Q: The target is a DUF3263 domain-containing protein from Microbacteriaceae, possibly just one domain of it: MHVAQPSAKAAHDDLTELEAALLEFEELHPAHSLAKADALRDRFGMSPARYYQTLGILIESSAALRAHPLLVGRLRRTRDERRLRRRGDGSRATQ

The starting binder is an antibody Fv: VH: DVQLVESGGGLVQPGGSRKLSCAASGFTFSSYEMHWVRQAPEKGLEWVAYISSDGSQKYYADTVKGRFTISRDNPKNTLFLQMTSLRSEDTAMYYCAREMEGGLGLTGIFDVWGAGTTVTVSS VL: DIQLTQSPASLAVSLGQRVTISCRASESLTLSGWSSLQWYQQKPGQPPKLLIYAASILQSGVPARFSGSGSGTDFSLNIHPVEEDDIAMYFCQQSEKDPLTFGGGTKLEIK

Predicted starting complex, target first:
């Protein structure tokens, strides 16, 4: 996974201003759409690709969970459900 | 300068074996899940095999399960496909492909492909 | 296994026109508003190149004249305006459920 935003330090106990703004934006605009893509460009200078990759990393942080517990919880459950649905029945092989 | 380069293809008799290699460069190979995908004129594109970034999980298409083994050598930035009991229907261009996660659990997106190597199984 | 049916199998259009390529899935590819459907372009003698993922998210570096839409089982790739560089095969691919599967492809030619 390519991360689009470098952090200045390894300390990740608090959200950056951008990270907090992205979580707030996701609260208000949960569904993807052309309008959301335009808003991401206009407000953040972000492509949707960069935004969703950034968001996927961001929801792993404990700071994001503390600040947006319902949103982060929902996004993690949706991510986990999608991963489970992808996994095959009998086509899987472990070596 | 992200690049995947396959090698090891060629002509092989039915029932034979062949090991394909894929050399990765320009990115942190050990951080990516990898796949083999093949393409034959009659069958189009067919997913073949998957391997997790650390190599601990592997999945195969039913058409190759039991005959093909995917593996990786992360220190050498190399992906492999060991093929055995080859059949004429395995004749194809074989691509290695890097999986991108699209965020929020969207997986199975192939953002980088090699140029491919051809395996021809002739009777 | 999820089958993907593309239409048309081939088409020829004039430069500057709009092209719409259809991909229909045998099962829904949409979960919680997100669709696990990709589009690839493959030029002669080249590997596939990712254009769109999640039905509508444009990959970095892909021109804005490509767009994707749809949900559930019905998806479309749109190209407008068509340029000469767009001569290629186009494939949809689902990543909702293993095994990952591809559509049969659509050949685009310029008149």
């Amino acid at each position: 996974m390519h991360v689009a935003q470098p952090s200045a330090k390894a300390a990740h106990d608090d959200l950056t201003e951008l990270e907090a703004a992205l979580l707030e934006f996701e609260e208000l605009h949960p569904a993807h759409s052309l309008a959301k893509a335009d808003a991401l460009r206009d407000r953040f200078g972000m492509s949707p690709a960069r935004y969703y990759q950034t968001l996927g990393i961001l929801i792993e942080s404990s700071a994001a969970l503390r600040a947006h517990p319902l949103l982060v919880g929902r996004l993690r459950r949706t991510r986990d459900e999608r991963r489970l649905r992808r996994r095959g029945d009998g086509s899987r092989a472990t070596q | 300068d992200v690049q995947l380069v396959e090698s090891g293809g060629g002509l092989v008799q039915p029932g034979g074996s062949r090991k394909l290699s894929c050399a990765a460069s320009g990115f942190t190979f050990s951080s990516y899940e990898m796949h083999w995908v093949r393409q034959a004129p009659e069958k189009g594109l067919e997913w073949v095999a998957y391997i997790s970034s650390d190599g601990s999980q592997k999945y195969y298409a039913d058409t190759v399960k039991g005959r093909f083994t995917i593996s990786r050598d992360n220190p050498k930035n190399t992906l492999f496909l060991q093929m055995t009991s080859l059949r004429s229907e395995d004749t194809a261009m074989y691509y290695c492909a890097r999986e991108m996660e699209g965020g929020l659990g969207l997986t199975g997106i192939f953002d980088v492909w090699g140029a491919g190597t051809t395996v021809t199984v002739s009777s | 296994d999820i089958q993907l049916t593309q239409s048309p199998a081939s088409l020829a259009v004039s430069l500057g026109q709009r092209v719409t390529i259809s991909c229909r899935a045998s099962e829904s590819l949409t979960l919680s508003g997100w669709s696990s459907l990709q589009w690839y372009q493959q030029k002669p003698g080249q590997p596939p190149k990712l254009l769109i993922y999640a039905a509508s998210i444009l990959q970095s570096g892909v021109p804005a004249r490509f767009s994707g839409s749809g949900s559930g089982t019905d998806f479309s790739l749109n190209i407008h305006p068509v340029e000469e560089d767009d001569i290629a095969m186009y494939f949809c691919q689902q990543s909702e459920k293993d095994p990952l599967t591809f559509g049969g492809g659509t050949k685009l030619e310029i008149k």

How does it sit?

A: The structures and binding effects here are model predictions, and experiments might show otherwise. Numbering runs sequentially along each chain; H: marks the heavy chain, L: the light chain, and unprefixed residues are the target's.

The Fv grips an arginine-rich helix. H:E101 pairs with R83, L:E96 with R85, and both H:E99 and L:D98 with R86. H:L104 rests against L55 and L75, while L:W34 and L:I57 cover H32 and Y52. Each design is compared with the template, meaning the best design so far.

Q: H:L106 in CDR-H3 lies against R82. What does H:L106W do?

A: It ranks far worse, and the model cannot place the complex reliably. The indole may be too bulky for the space beside R82.

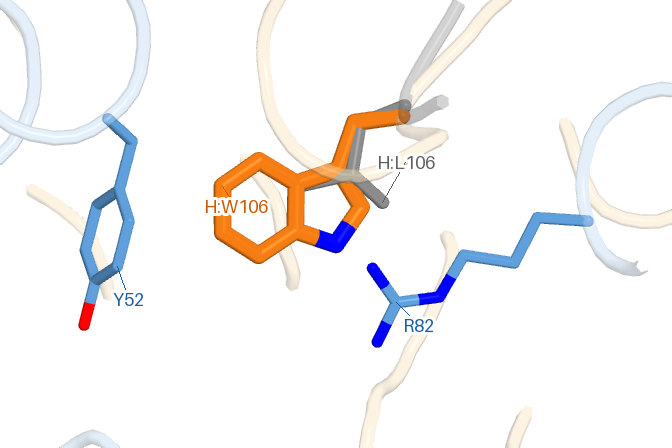
H:L106W near Y52 and R82, with the old side chain gray, the new one orange and target residues blue. Only one of the repeated predictions is pictured each time, with dashes for its possible hydrogen bonds; some don't hold up in repeat predictions, and the text doesn't count them.

Q: Next door, H:G105 grazes R79, R82 and R83. What about H:G105P?

A: The mutation is predicted to be harmful, and the pose is uncertain. Proline restricts the backbone, perhaps ruling out a turn that glycine allows.

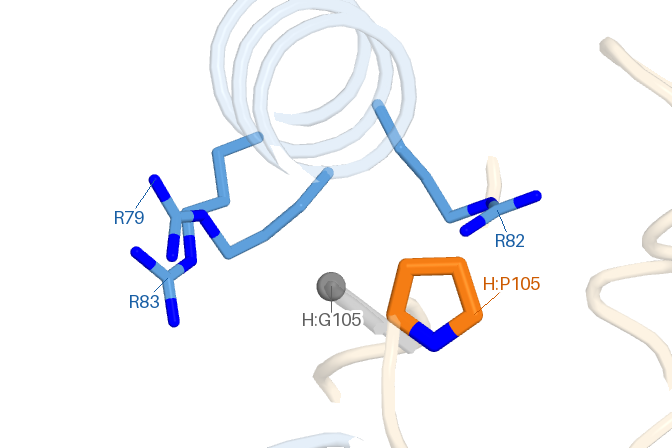
H:G105P laid onto the earlier design's pose, with R79, R82 and R83.

Q: H:K58 in CDR-H2 only brushes A93 and Q95. And H:K58R?

A: It is predicted to be neutral, so the template stays. Arginine still skims A93, and keeping the same charge at the rim probably changes little.

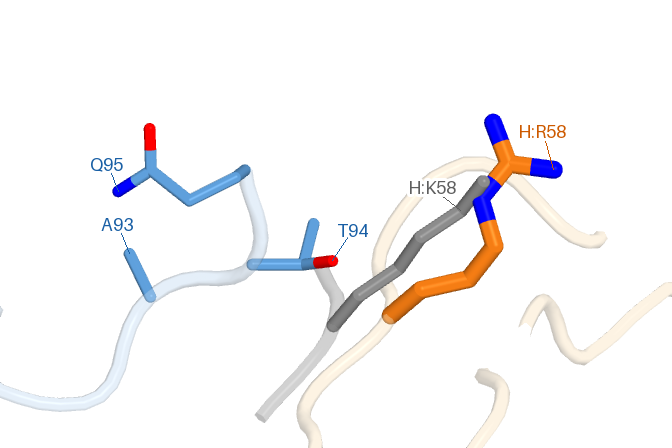
H:K58R with A93, T94 and Q95.

Q: How does H:G103R fare, where the CDR-H3 glycine lightly touches Y52 and Q53?

A: By the model, this design is far less likely to bind, and it has no dependable pose. The loop may need glycine's flexibility, or dislike added bulk and positive charge near so many arginines.

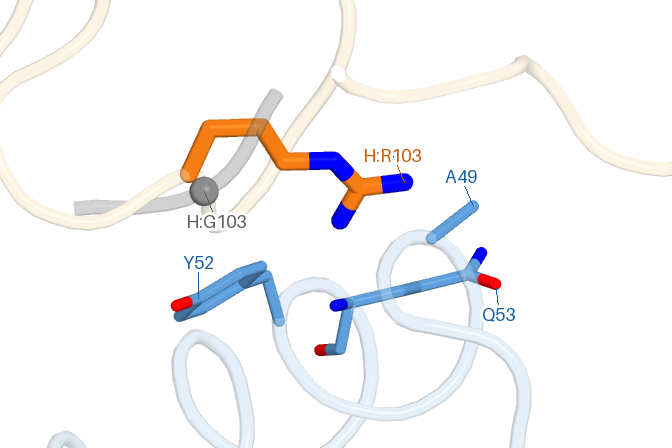
H:G103R with A49, Y52 and Q53.

Q: H:G102 also skims Y52 and Q53. What happens with H:G102L?

A: It ranks better and becomes the template. Leucine nestles against A49 and Y52, and its backbone hydrogen-bonds to that of Q53. L:Y53 loses A49, but H:L104 reaches I59 and H:Y50 leans on R87. The leucine seems to cover nonpolar surface that glycine could not.

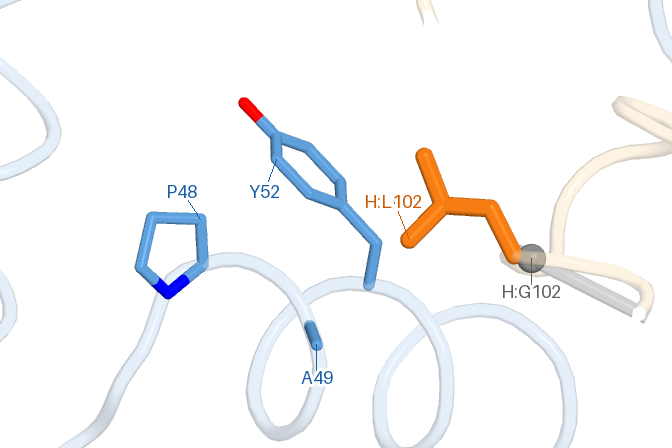
H:G102L with P48, A49 and Y52.

Q: L:D98 in CDR-L3 now forms salt bridges with R86 and R87, plus a backbone hydrogen bond with R86. What of L:D98E?

A: The swap is predicted to be harmless but no gain, and is not kept. Glutamate preserves those contacts and adds a backbone hydrogen bond to R92. Charge apparently matters more here than length.

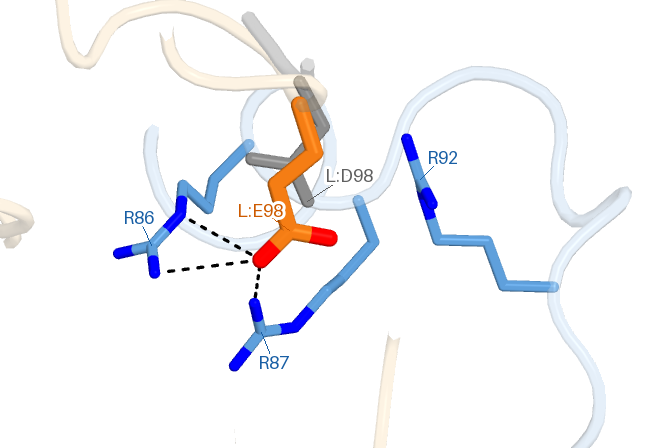
L:D98E with R86, R87 and R92.

Q: H:M100 in CDR-H3 hardly reaches Q53. How does H:M100A do?

A: It is predicted to bind much more weakly. Alanine makes no lasting target contact, H:E101 loses Q53 and its R83 salt bridge, and H:L102 leaves A49. Methionine may support the loop's shape, positioning the neighbors that do the binding.

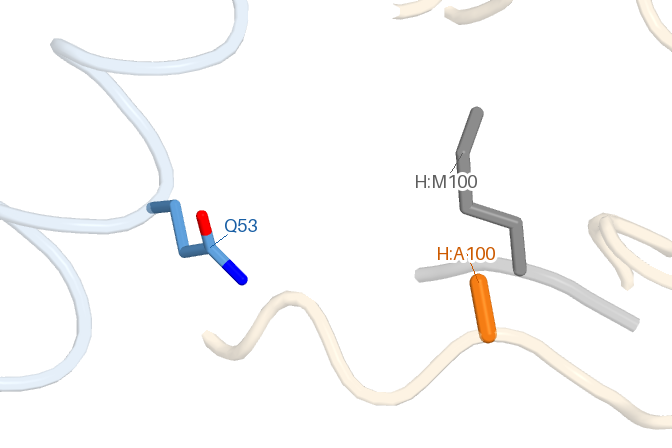
H:M100A with Q53.

Q: H:T107 in the same loop hydrogen-bonds to R86. What about H:T107R?

A: The model predicts a strongly deleterious effect. The new arginine sits close to R83 and R86, and H:Y50 and H:Y59 let go of R87. Repulsion between positive charges is the likely cause.

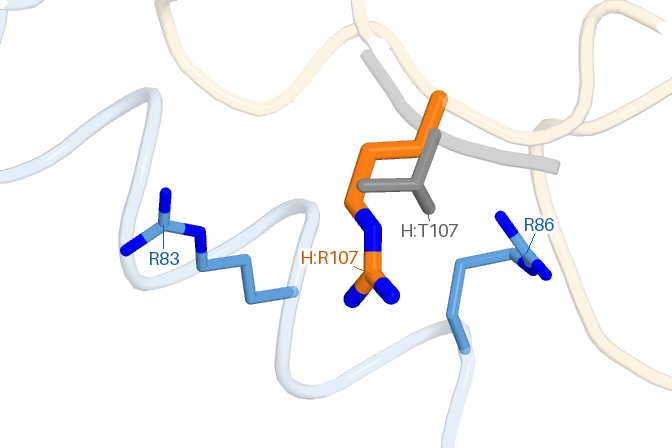
H:T107R with R83 and R86.

Q: L:L100 in CDR-L3 presses against R86. What does L:L100E do?

A: It ranks much worse. Glutamate forms a salt bridge with R86, but H:E99 loses its own, and H:L104 and L:W34 lose contacts with R82. R86 already has acidic partners, so another may merely compete with them while removing useful nonpolar cover.

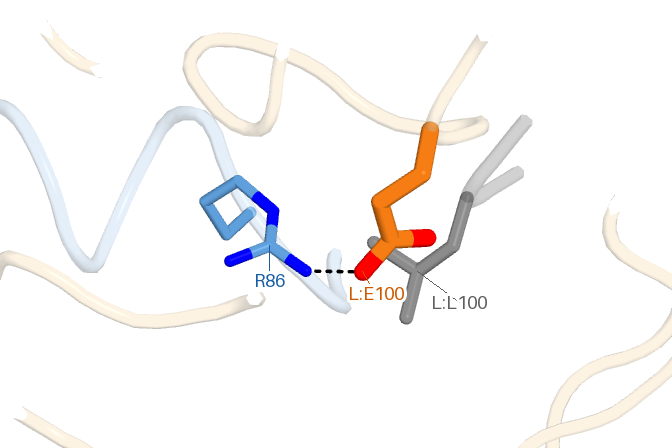
L:L100E with R86.

Q: H:G108 in CDR-H3 just grazes R86. And H:G108S?

A: Binding is predicted to be weaker. Serine hydrogen-bonds to R86, but the H:E99–R86 and H:E101–R83 salt bridges disappear. Even a small side chain here seems to disturb more valuable pairings.

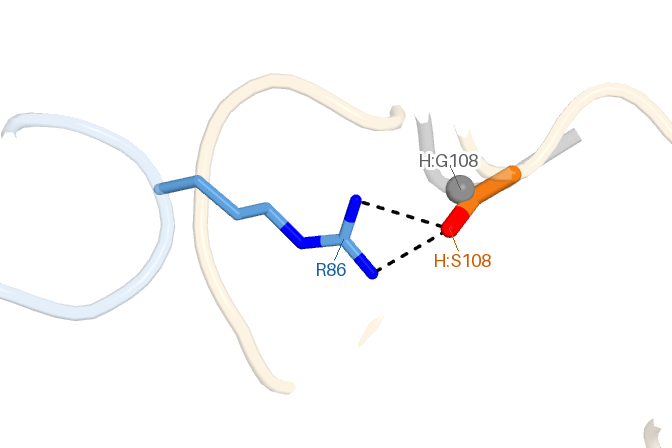
H:G108S with R86.

Q: H:L104 contacts L55, I59 and L75, with a backbone hydrogen bond to R82. What happens with H:L104S?

A: This design is much less likely to bind, by the model. The pose shifts, serine lies against Y52, and H:E101 ends up near the like-charged E60. Leucine probably anchors the loop in a hydrophobic patch that serine cannot fill.

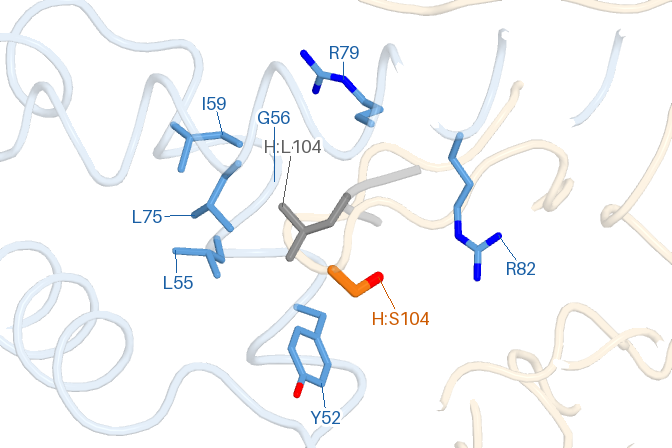
H:L104S with Y52, L55, G56, I59, L75, R79 and R82.

Q: L:L31 in CDR-L1 lies along E81, R82 and R85, with a backbone hydrogen bond to R82. How about L:L31N?

A: It ranks worse. Asparagine touches and hydrogen-bonds to R85 but gives up E81 and R82. These charged residues have nonpolar stems, which leucine presumably covers better.

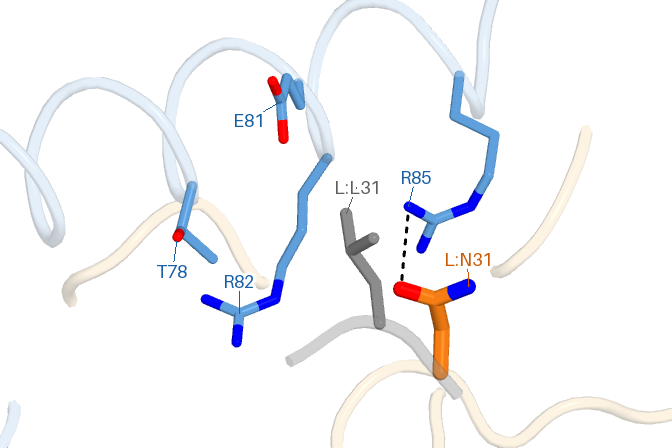
L:L31N with T78, E81, R82 and R85.

Q: Back at the leucine touching L55, I59, L75 and R82, what does H:L104P do?

A: It is predicted to be very harmful. Again the pose moves and the new residue meets Y52, losing the hydrophobic patch and the R82 hydrogen bond. Proline is nonpolar but short and rigid; together with serine, it suggests that leucine's reach matters.

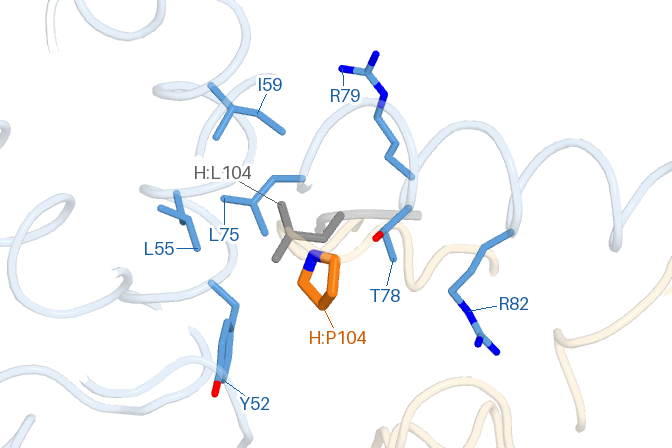
H:L104P with Y52, L55, I59, L75, T78, R79 and R82.

Q: And H:T107S, at the threonine that hydrogen-bonds to R86?

A: It ranks about level, leaving the template unchanged. Serine keeps the hydrogen bond, so a small hydroxyl-bearing residue appears sufficient where arginine fits badly.

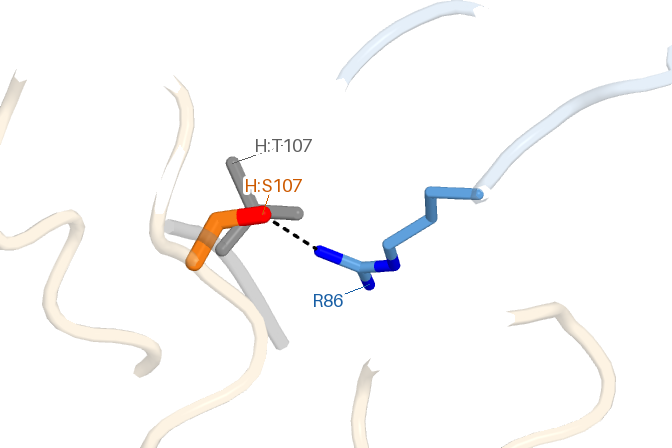
H:T107S with R86.

Q: L:G33 in CDR-L1 has no stable contact, L:I57 in CDR-L2 touches H32 and P48, and L:D98 pairs with R86 and R87. What about L:G33S, L:I57L and L:D98E together?

A: The combination is predicted to be beneficial, and all three enter the template. L:S33 meets A31, while L:L57 and L:E98 keep their predecessors' contacts. L:K97 gains G88, and H:E101 loses its hydrogen bond to Q53. Wider coverage may help, but no single mutation can be credited; L:D98E alone is predicted to be neutral.

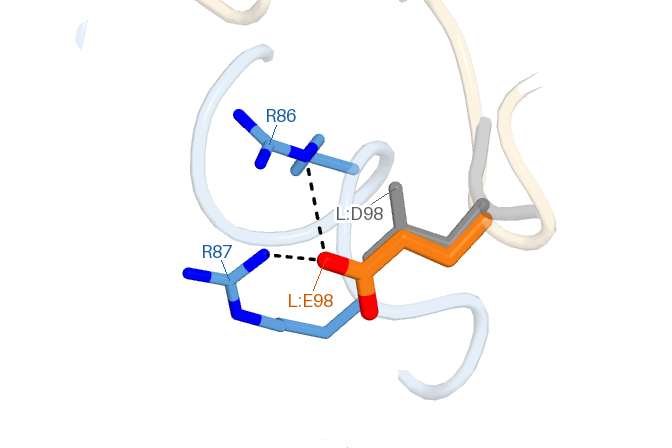
L:D98E with R86 and R87.

Q: H:Q57 in CDR-H2 brushes R87. What does H:Q57E do?

A: Predicted binding is about the same, and the mutation is not carried forward. Glutamate also only brushes R87, probably too loosely for the opposite charges to help.

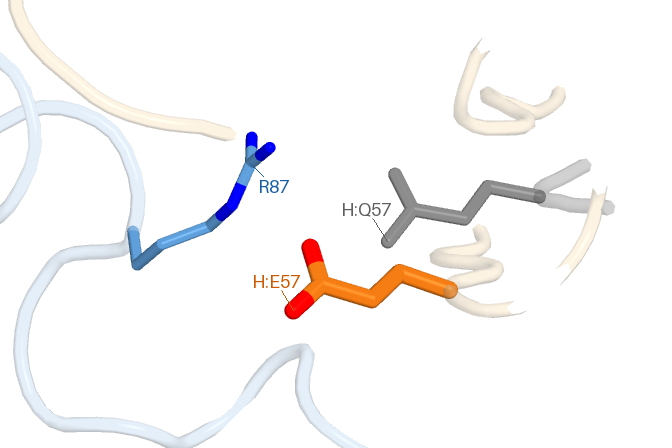
H:Q57E with R87.

Q: L:W34 in CDR-L1 sits against H32, Y52 and R82. How does L:W34L fare?

A: It is predicted to bind more tightly and becomes the template. Leucine keeps the same partners, and L:S33 gains a hydrogen bond to the H32 backbone, though H:L106 loses R82. The smaller side chain may let CDR-L1 settle more snugly.

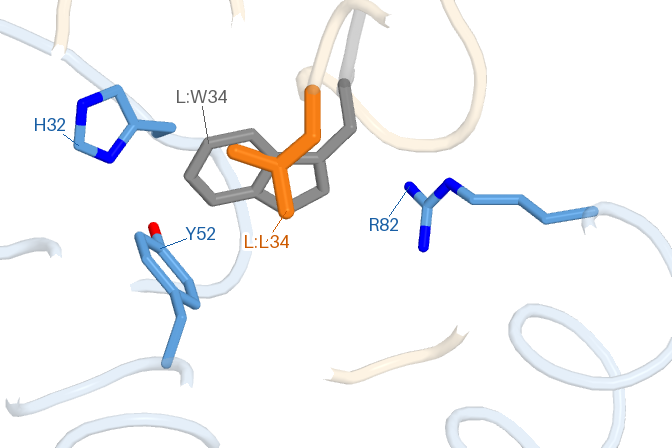
L:W34L with H32, Y52 and R82.

Q: Which design is best overall?

A: That one, carrying H:G102L, L:G33S, L:W34L, L:I57L and L:D98E. It ranks far better than the start, and its predicted interface is confident.

Its sequence is: VH: DVQLVESGGGLVQPGGSRKLSCAASGFTFSSYEMHWVRQAPEKGLEWVAYISSDGSQKYYADTVKGRFTISRDNPKNTLFLQMTSLRSEDTAMYYCAREMELGLGLTGIFDVWGAGTTVTVSS VL: DIQLTQSPASLAVSLGQRVTISCRASESLTLSSLSSLQWYQQKPGQPPKLLIYAASLLQSGVPARFSGSGSGTDFSLNIHPVEEDDIAMYFCQQSEKEPLTFGGGTKLEIK

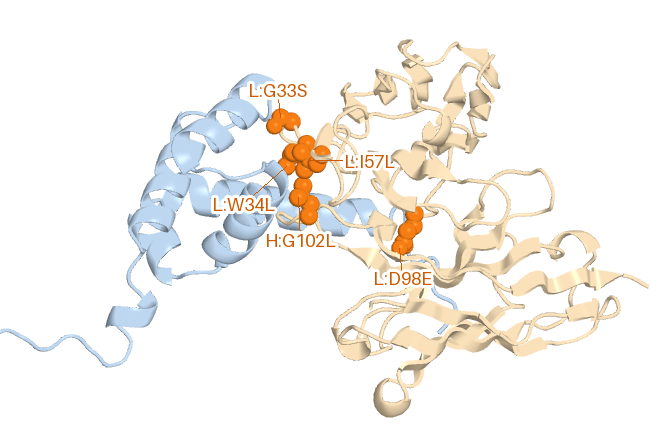
The whole final complex, with the target pale blue, the binder pale orange and side chains that differ from the start as orange spheres.

Q: What does this target want from a binder?

A: The predictions favor well-placed acids along the arginine-rich helix: H:E101 for R83, L:E96 for R85, H:E99 for R86, and aspartate or glutamate at L:98 for R86 and R87. R86 also suits threonine or serine at H:107 and leucine at L:100.

They favor leucine for much of the packing: H:104 against L55, H:102 against A49 and Y52, L:31 along the helix, and L:34 against H32, Y52 and R82. CDR-H3 seems to need methionine at H:100 for support, and its glycines at H:103, H:105 and H:108 outrank the replacements tried.

They disfavor arginine at H:103 or H:107, tryptophan at H:106, and polar substitutes for the leucines at H:104, L:31 and L:100. A new hydrogen bond or salt bridge is not expected to help when it costs existing packing or charge pairs.